Scientist: A small protein rich in charged side chains poses a chemical problem: a binder must make up for the water it strips from polar groups while finding nonpolar surface to cover. Here that protein is a bacterial addiction module toxin of the HicA family, and the binder is an antibody Fv.

The target sequence is MGDRIRRMNARQVEAILARYGFDLISQKGSHRKWRNSQQNLQVIVPYHKGRDLPIGTLRNIFVSADIPESEWKG

The starting Fv is VH: EVQLVQSGAEVKKPGSSVKVSCKASGYTITDGYMHWVRQAPGQGLEWIGEIRPKFDLINYNQKFKDRATLTVDKSTSTAYMELSSLRSEDTAVYYCARINPMGLNFNALDIWGQGTLVTVSS VL: DIQMTQSPSSVSASVGDRVTITCKASQGFSDTLAWYQQKPGKSPKLLIYADGTLQSGVPSRFSDSGSGTDFTLTISSLQPEDFATYFCQQRFDGLSTFGGGTKVEIK

Colleague: All structures and binding changes here are computational predictions, unconfirmed by measurement. H: and L: mark the binder's heavy and light chains, and target residues have no prefix. Numbering is sequential along each chain, not by an antibody scheme. Each round modifies the parent sequence, meaning the best design so far.

Scientist: Is H:Phe106Tyr/L:Phe92Leu likely to hurt the interaction with the target?

Colleague: No, it is predicted to help greatly, and both replacements enter the parent sequence. The start has no reliable placement on the target. Now H:Tyr106, in CDR-H3, lies against Arg11, Glu14, Ala15, Ala18 and Trp34 and hydrogen-bonds to Glu14, which a phenylalanine side chain cannot do. L:Leu92, in CDR-L3, meets the nonpolar strand residues Leu24 and Ile25. Either replacement could drive the gain.

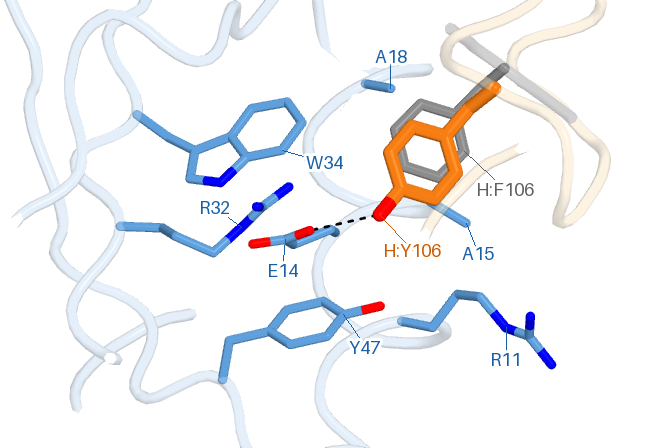
H:Phe106Tyr, with the old side chain gray, the new one orange, and target residues including Glu14 and Trp34 blue. In every panel, a dashed line is a polar contact in that particular model; the text follows the consensus of the predictions, so the two can differ.

Scientist: In brief, what's the effect of H:Leu104Gln/L:Ser30Trp on binding?

Colleague: Negative, by prediction, so the parent sequence stands. H:Leu104 in CDR-H3 rests against Arg11 and Gln12, which glutamine only grazes. In CDR-L1, tryptophan loses serine's faint contact with Leu24 and Gln27. L:Asp31 also ends up near Glu14, where like charges may repel.

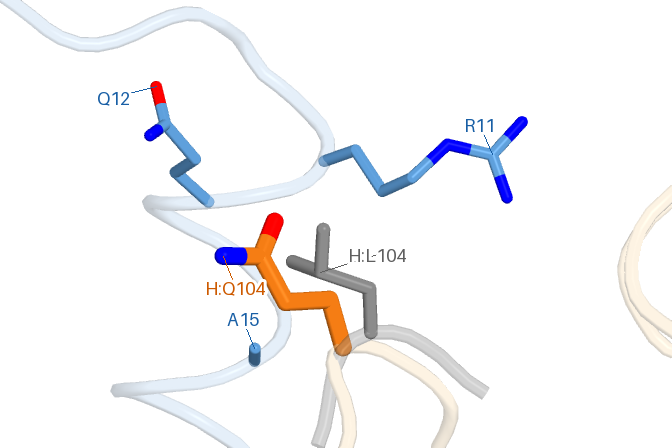
H:Leu104Gln beside target Arg11, Gln12 and Ala15.

Scientist: How would you characterise the impact of H:Arg52Glu/H:Tyr106Phe on the bound state?

Colleague: The modelled bound state is strongly destabilised, with no dependable geometry, so neither is kept. H:Arg52 in CDR-H2 forms a salt bridge with Asp23, which glutamate would face with a like charge. Phenylalanine removes the hydroxyl available to Glu14. Both plausibly contribute.

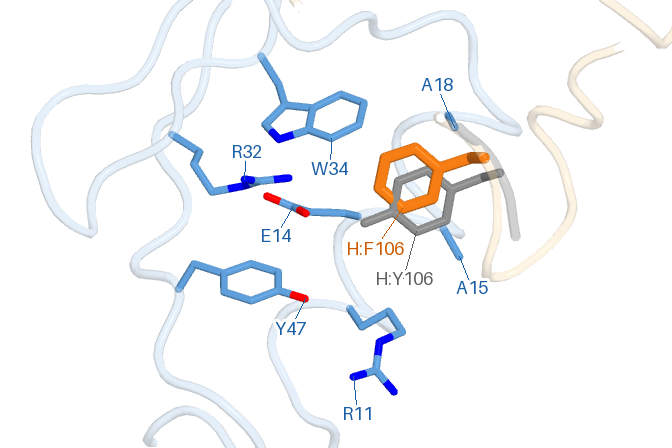
H:Tyr106Phe among target residues including Glu14, Ala18 and Trp34.

Scientist: Is H:Lys54Glu/H:Leu104Arg/L:Ser30Leu likely to hurt the interaction?

Colleague: Yes, it is predicted to hurt badly, leaving no trustworthy complex, and is dropped. H:Lys54 only brushes Arg19, and L:Ser30 is similarly peripheral. Arginine at H:104 would bring a positive charge beside Arg11, a possible cause that this combination cannot isolate.

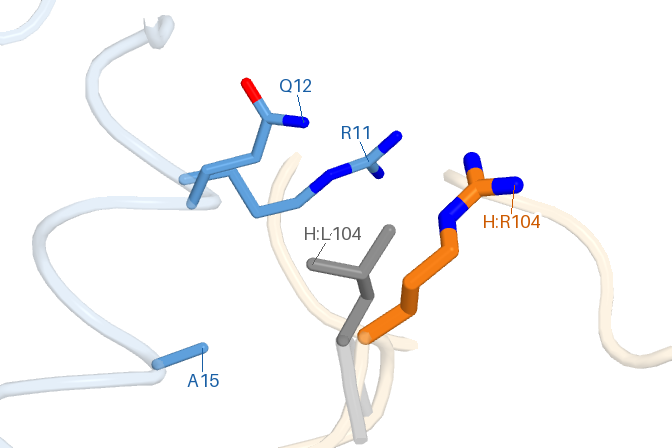
H:Leu104Arg laid onto the parent's pose, near target Arg11, Gln12 and Ala15.

Scientist: What's the effect of L:Phe29Asn/L:Leu92Arg on binding?

Colleague: Strongly negative in the prediction, and the parent sequence stays. L:Phe29 hardly reaches Gln27, whereas L:Leu92 covers Leu24 and Ile25. A charged group probably suits that nonpolar patch poorly, though the variant has no reliable structure to inspect.

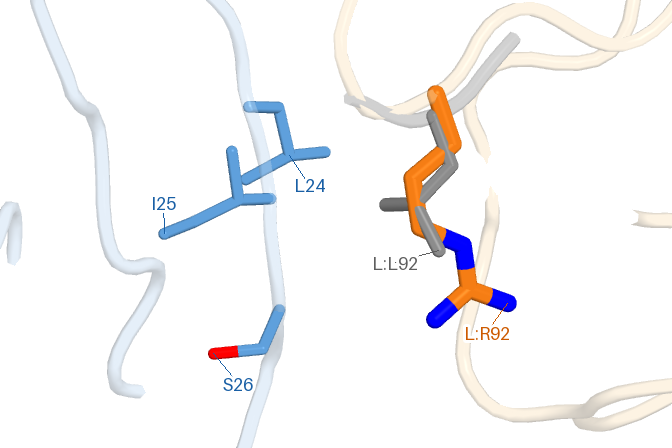
L:Leu92Arg beside target Leu24, Ile25 and Ser26.

Scientist: How does H:Met102Gln/H:Leu104His affect the bound state?

Colleague: Its predicted stability is essentially unaltered, so neither is adopted. In CDR-H3, glutamine lies against Arg19 as methionine does, and histidine keeps leucine's contact with Arg11 but not Gln12. L:Ser30 gains hydrogen bonds to Gln27 and Arg32, while H:Tyr106 leaves Arg11. These shifts may cancel.

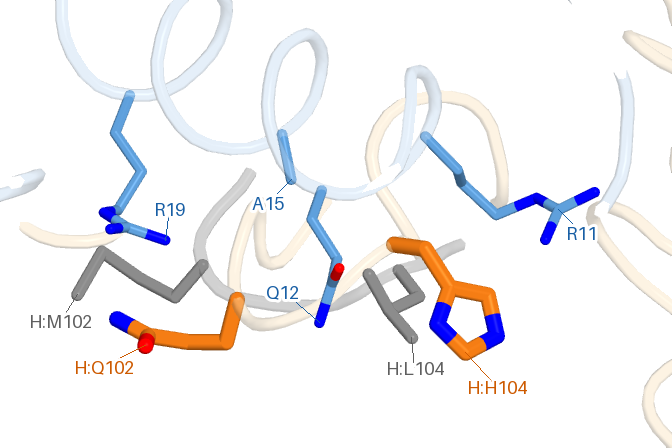
H:Met102Gln/H:Leu104His with target Arg11, Gln12, Ala15 and Arg19.

Scientist: Would H:Asn105Thr/L:Phe29Ile/L:Thr32Asn hurt the interaction?

Colleague: Yes, it is expected to, and it is set aside. Neither residue at H:105 holds a target contact, while L:29 loses its slight touch on Gln27 and L:32 its slight touch on Arg32. Yet L:Ser30 gains a hydrogen bond to Gln27 and L:Asp31 a salt bridge with Arg11, so the contacts don't readily explain the decline.

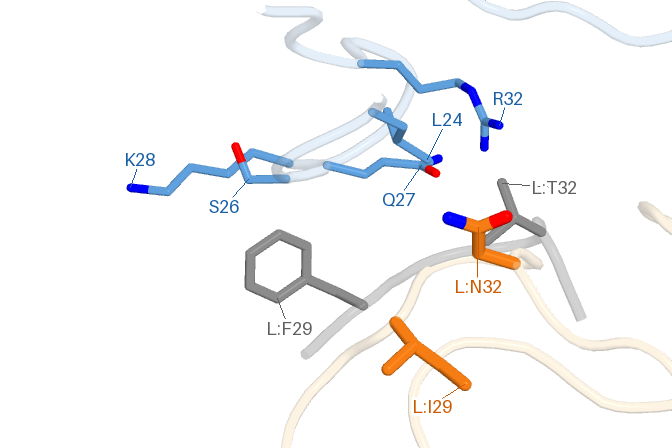
L:Phe29Ile/L:Thr32Asn near target residues including Leu24, Gln27 and Arg32.

Scientist: Briefly, what does H:Phe55Tyr/H:Tyr106Trp do to binding?

Colleague: The computed effect is strongly negative, with no credible placement, so the parent sequence holds. H:Phe55 in CDR-H2 sits against Tyr20 and Gly21, and H:Tyr106 fits between the target helix and Trp34. Both replacements add bulk, and tryptophan moves the hydrogen-bond donor, so crowding or a missed bond to Glu14 may be responsible.

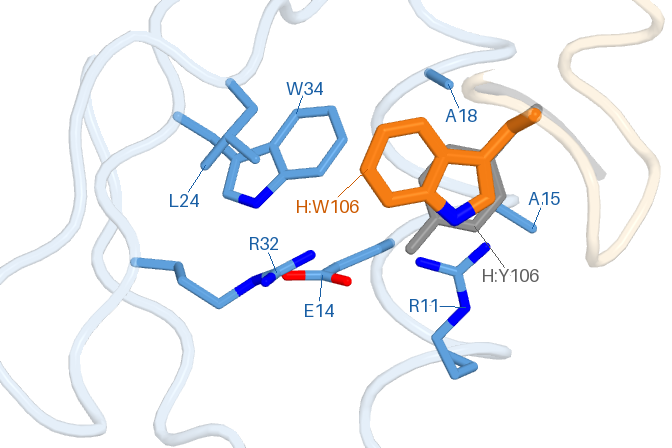
H:Tyr106Trp among target residues including Glu14, Leu24 and Trp34.

Scientist: What is the impact of H:Pro101Trp/L:Ser30Arg/L:Leu92Gln on the bound state?

Colleague: It is predicted to be greatly destabilised, its arrangement uncertain, and nothing carries forward. Tryptophan may not fit where compact H:Pro101 meets Ala18 and Arg19. Glutamine puts a polar amide by Leu24 and Ile25, and arginine adds charge at the lightly engaged L:30. Their shares cannot be separated.

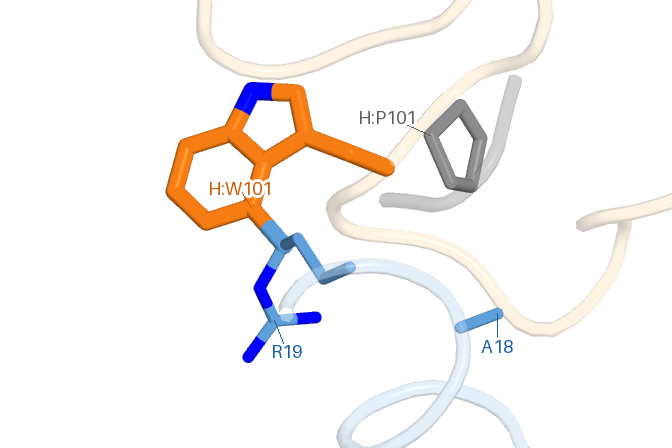
H:Pro101Trp beside target Ala18 and Arg19.

Scientist: Is H:Phe55Leu/L:Ser30Gly likely to hurt the interaction?

Colleague: No, the predicted interaction stays about the same, and the parent sequence is retained. Leucine gives up the ring's contacts with Tyr20 and Gly21 but keeps the backbone hydrogen bond to Gln38, which H:Leu57 now leans against. L:Gly30 gains a backbone hydrogen bond to Arg32 as L:Asp31 loses its salt bridge there, apparently an even trade.

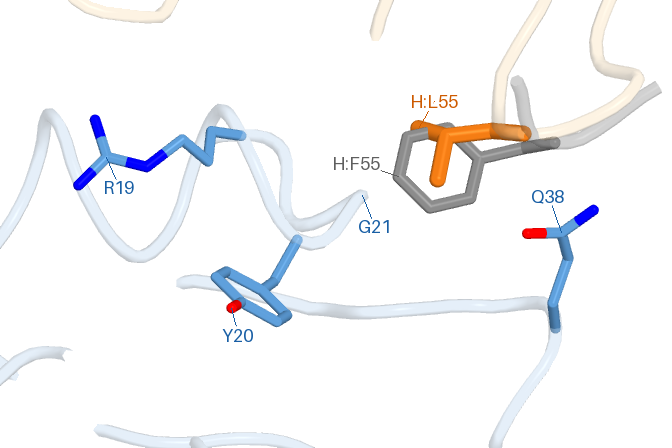
H:Phe55Leu with target Arg19, Tyr20, Gly21 and Gln38.

Scientist: What's the effect of H:Arg52Thr/L:Asp31Thr on binding?

Colleague: Negative, as modelled, so both are dropped. H:52 loses its salt bridge with Asp23, and L:31 trades its salt bridge with Arg32 for a hydrogen bond there and contact with Tyr47. H:Tyr106 also loses its bond to Glu14. The new neutral contacts seem insufficient compensation.

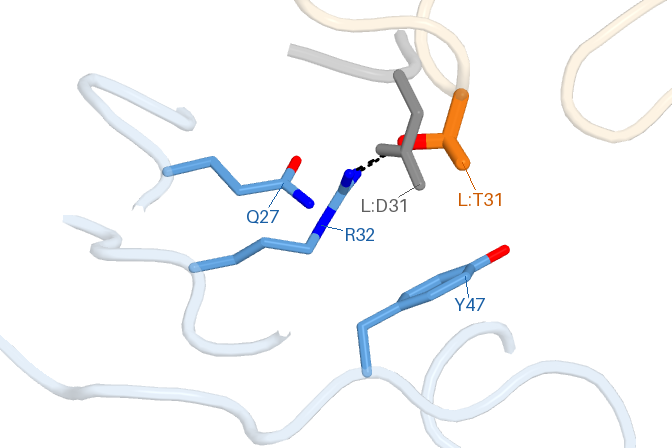
L:Asp31Thr beside target Gln27, Arg32 and Tyr47.

Scientist: How would you characterise the bound state with H:Phe55Pro/H:Met102Asn?

Colleague: Destabilised, according to the prediction, leaving the parent sequence in place. Proline touches Gly21 and Gln38 but loses Tyr20 and the backbone hydrogen bond, perhaps because its ring constrains the backbone and removes the amide hydrogen. Asparagine, shorter than methionine, no longer holds Arg19.

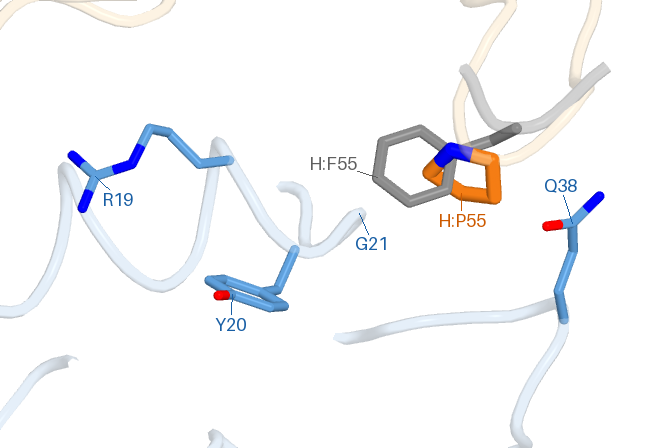
H:Phe55Pro near target Arg19, Tyr20, Gly21 and Gln38.

Scientist: Would H:Phe55Asn/H:Leu104Met hurt the interaction?

Colleague: Yes, severely in the prediction, with no well-defined complex, so neither stays. Methionine preserves leucine's nonpolar character beside Arg11 and Gln12, whereas asparagine substitutes a small polar group for the ring against Tyr20 and Gly21. That makes H:55 the likelier cause, though only by inference.

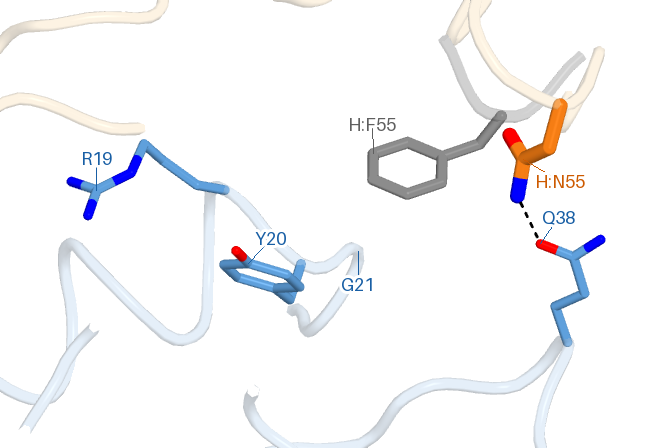
H:Phe55Asn with target Arg19, Tyr20, Gly21 and Gln38.

Scientist: In brief, how does H:Phe55Arg/L:Leu92Lys affect binding?

Colleague: The predicted effect is strongly negative, and the pair is discarded. Both put positive charge where nonpolar side chains meet the target, at Tyr20 and Gly21 and at Leu24 and Ile25. The cost of stripping water from those charges may explain why no convincing placement emerges.

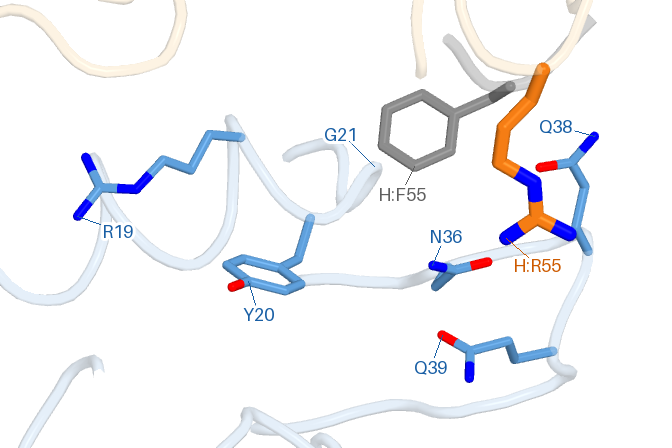
H:Phe55Arg laid onto the parent's pose, near target residues including Arg19, Tyr20 and Gln38.

Scientist: What is the impact of H:Tyr33Gln/L:Thr32Trp on the bound state?

Colleague: The modelled bound state is greatly stabilised, and both join the parent sequence. L:Thr32 only skims Leu24 and Arg32, but tryptophan lies against Arg32 and Tyr47, and its broad ring suits both flat guanidinium groups and aromatic neighbours. In CDR-H1, H:33 loses its hydrogen bond to the Ala18 backbone and keeps only a faint contact. Tryptophan therefore looks like the source of the gain, although it isn't tested alone.

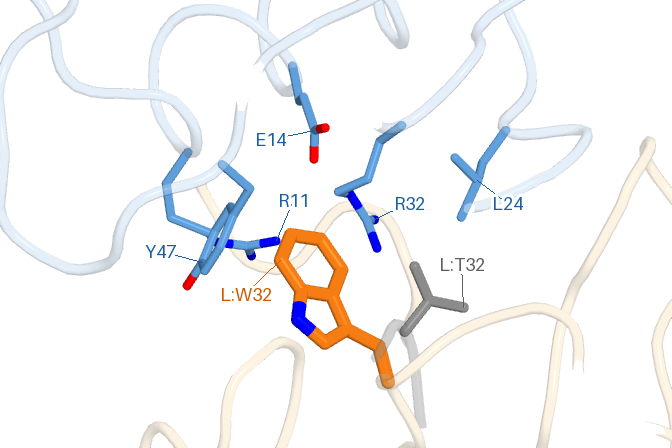
L:Thr32Trp among target residues including Arg11, Arg32 and Tyr47.

Scientist: Is H:Leu57Gln/H:Pro101Leu/H:Tyr106His likely to hurt the interaction?

Colleague: No, it is predicted to help, and all three carry forward. Where H:Leu57 merely grazes Gln38, glutamine nestles against Gly21 and Gln38, hydrogen-bonding to Gln38 and the Gly21 backbone. H:101 remains marginal, now brushing Ala15 and Ala18 as well as Arg19. Histidine covers less helix than tyrosine but keeps the Glu14 bond and Trp34 contact, and adds Leu24. H:Arg52 also gains a bond to the Ala18 backbone. The added bonds may outweigh H:Glu50 approaching the like-charged Asp23.

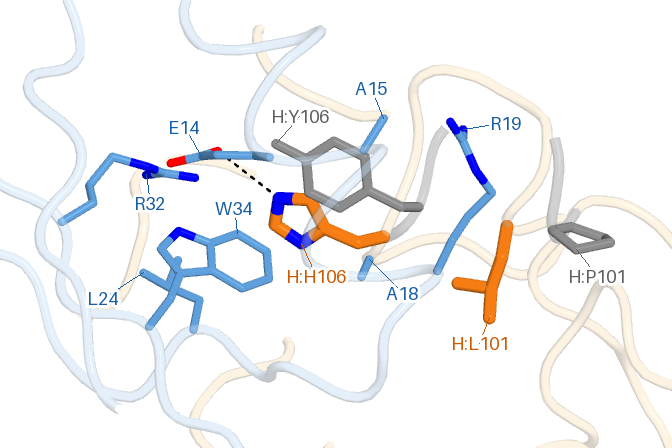
H:Pro101Leu/H:Tyr106His with target residues including Glu14, Arg19, Leu24 and Trp34.

Scientist: What's the effect of L:Leu92Ala/L:Asp93Glu on binding?

Colleague: Strongly negative, as computed, so the parent sequence stands. Glutamate preserves L:93's backbone-to-backbone hydrogen bond with Leu24 and its contact with Ile25. Alanine, however, loses Ile25 and scarcely reaches Leu24, which points to missing nonpolar bulk. The heavy chain also loses hydrogen bonds to Gln38, Arg11 and Glu14.

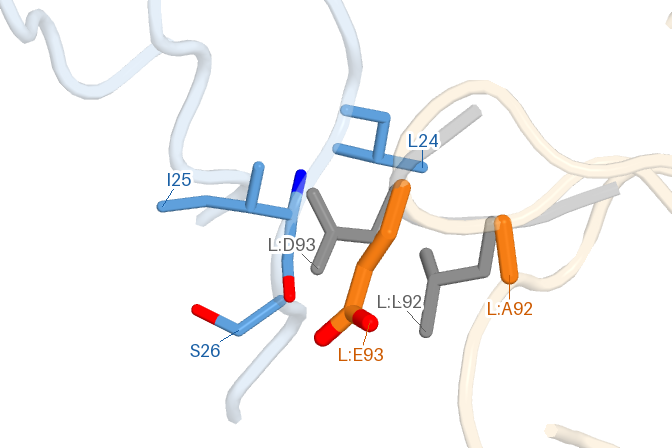
L:Leu92Ala/L:Asp93Glu beside target Leu24, Ile25 and Ser26.

Scientist: How does H:Asn59Pro/L:Asp51Glu affect the bound state?

Colleague: It is predicted to be destabilised, and neither is kept. In CDR-L2, glutamate retains aspartate's salt bridge with Arg11 and hydrogen bond to Tyr47, but loses the backbone bond to Lys49. Proline removes a slight contact with Asp23, and H:Arg52 lets go of Ala18 and Gly21, possibly because proline distorts CDR-H2.

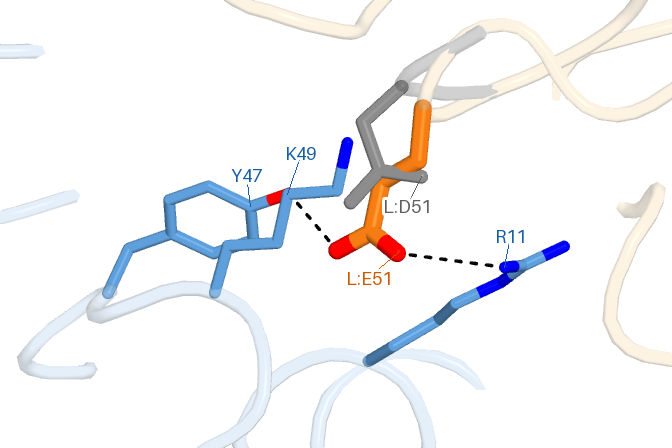
L:Asp51Glu with target Arg11, Tyr47 and Lys49.

Scientist: Which design comes out best overall?

Colleague: The one carrying H:Tyr33Gln/H:Leu57Gln/H:Pro101Leu/H:Phe106His/L:Thr32Trp/L:Phe92Leu relative to the start. It is predicted to bind far better, with a confidently modelled interface.

Its sequence is VH: EVQLVQSGAEVKKPGSSVKVSCKASGYTITDGQMHWVRQAPGQGLEWIGEIRPKFDQINYNQKFKDRATLTVDKSTSTAYMELSSLRSEDTAVYYCARINLMGLNHNALDIWGQGTLVTVSS VL: DIQMTQSPSSVSASVGDRVTITCKASQGFSDWLAWYQQKPGKSPKLLIYADGTLQSGVPSRFSDSGSGTDFTLTISSLQPEDFATYFCQQRLDGLSTFGGGTKVEIK

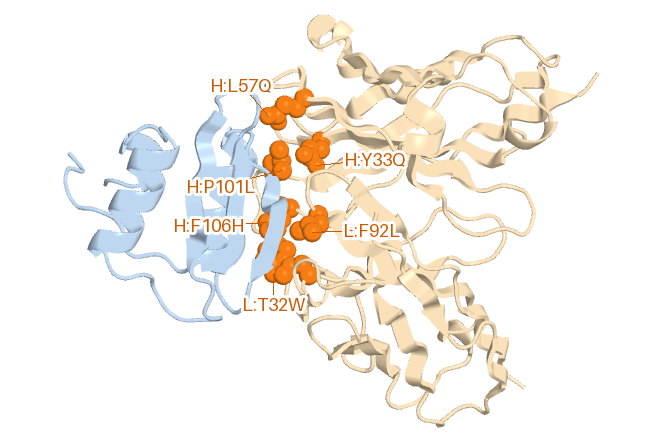
The whole final complex, with the target pale blue, the binder pale orange and side chains that differ from the start as orange spheres.

Scientist: What does this target want from a binder?

Colleague: Because the replacements come in groups, individual preferences are inferences. On the light chain, the predictions favor a medium-sized aliphatic side chain, leucine, at L:92 against Leu24 and Ile25, beside the L:93 backbone bond to that strand. They favor tryptophan at L:32, which in the final complex meets Tyr47 and Arg11. Salt bridges from L:Asp51 to Arg11 and L:Arg91 to Asp23 accompany these contacts.

On the heavy chain, they favor arginine at H:52 opposite Asp23, and histidine or tyrosine at H:106 to touch Trp34 while hydrogen-bonding to Glu14. H:55 suits phenylalanine or leucine with its backbone bonded to Gln38, and H:57 suits an amide that reaches Gly21 and Gln38.

They argue against charged, polar or tiny side chains at L:92, polar or charged ones or proline at H:55, phenylalanine or tryptophan at H:106, and removing the positive charge at H:52.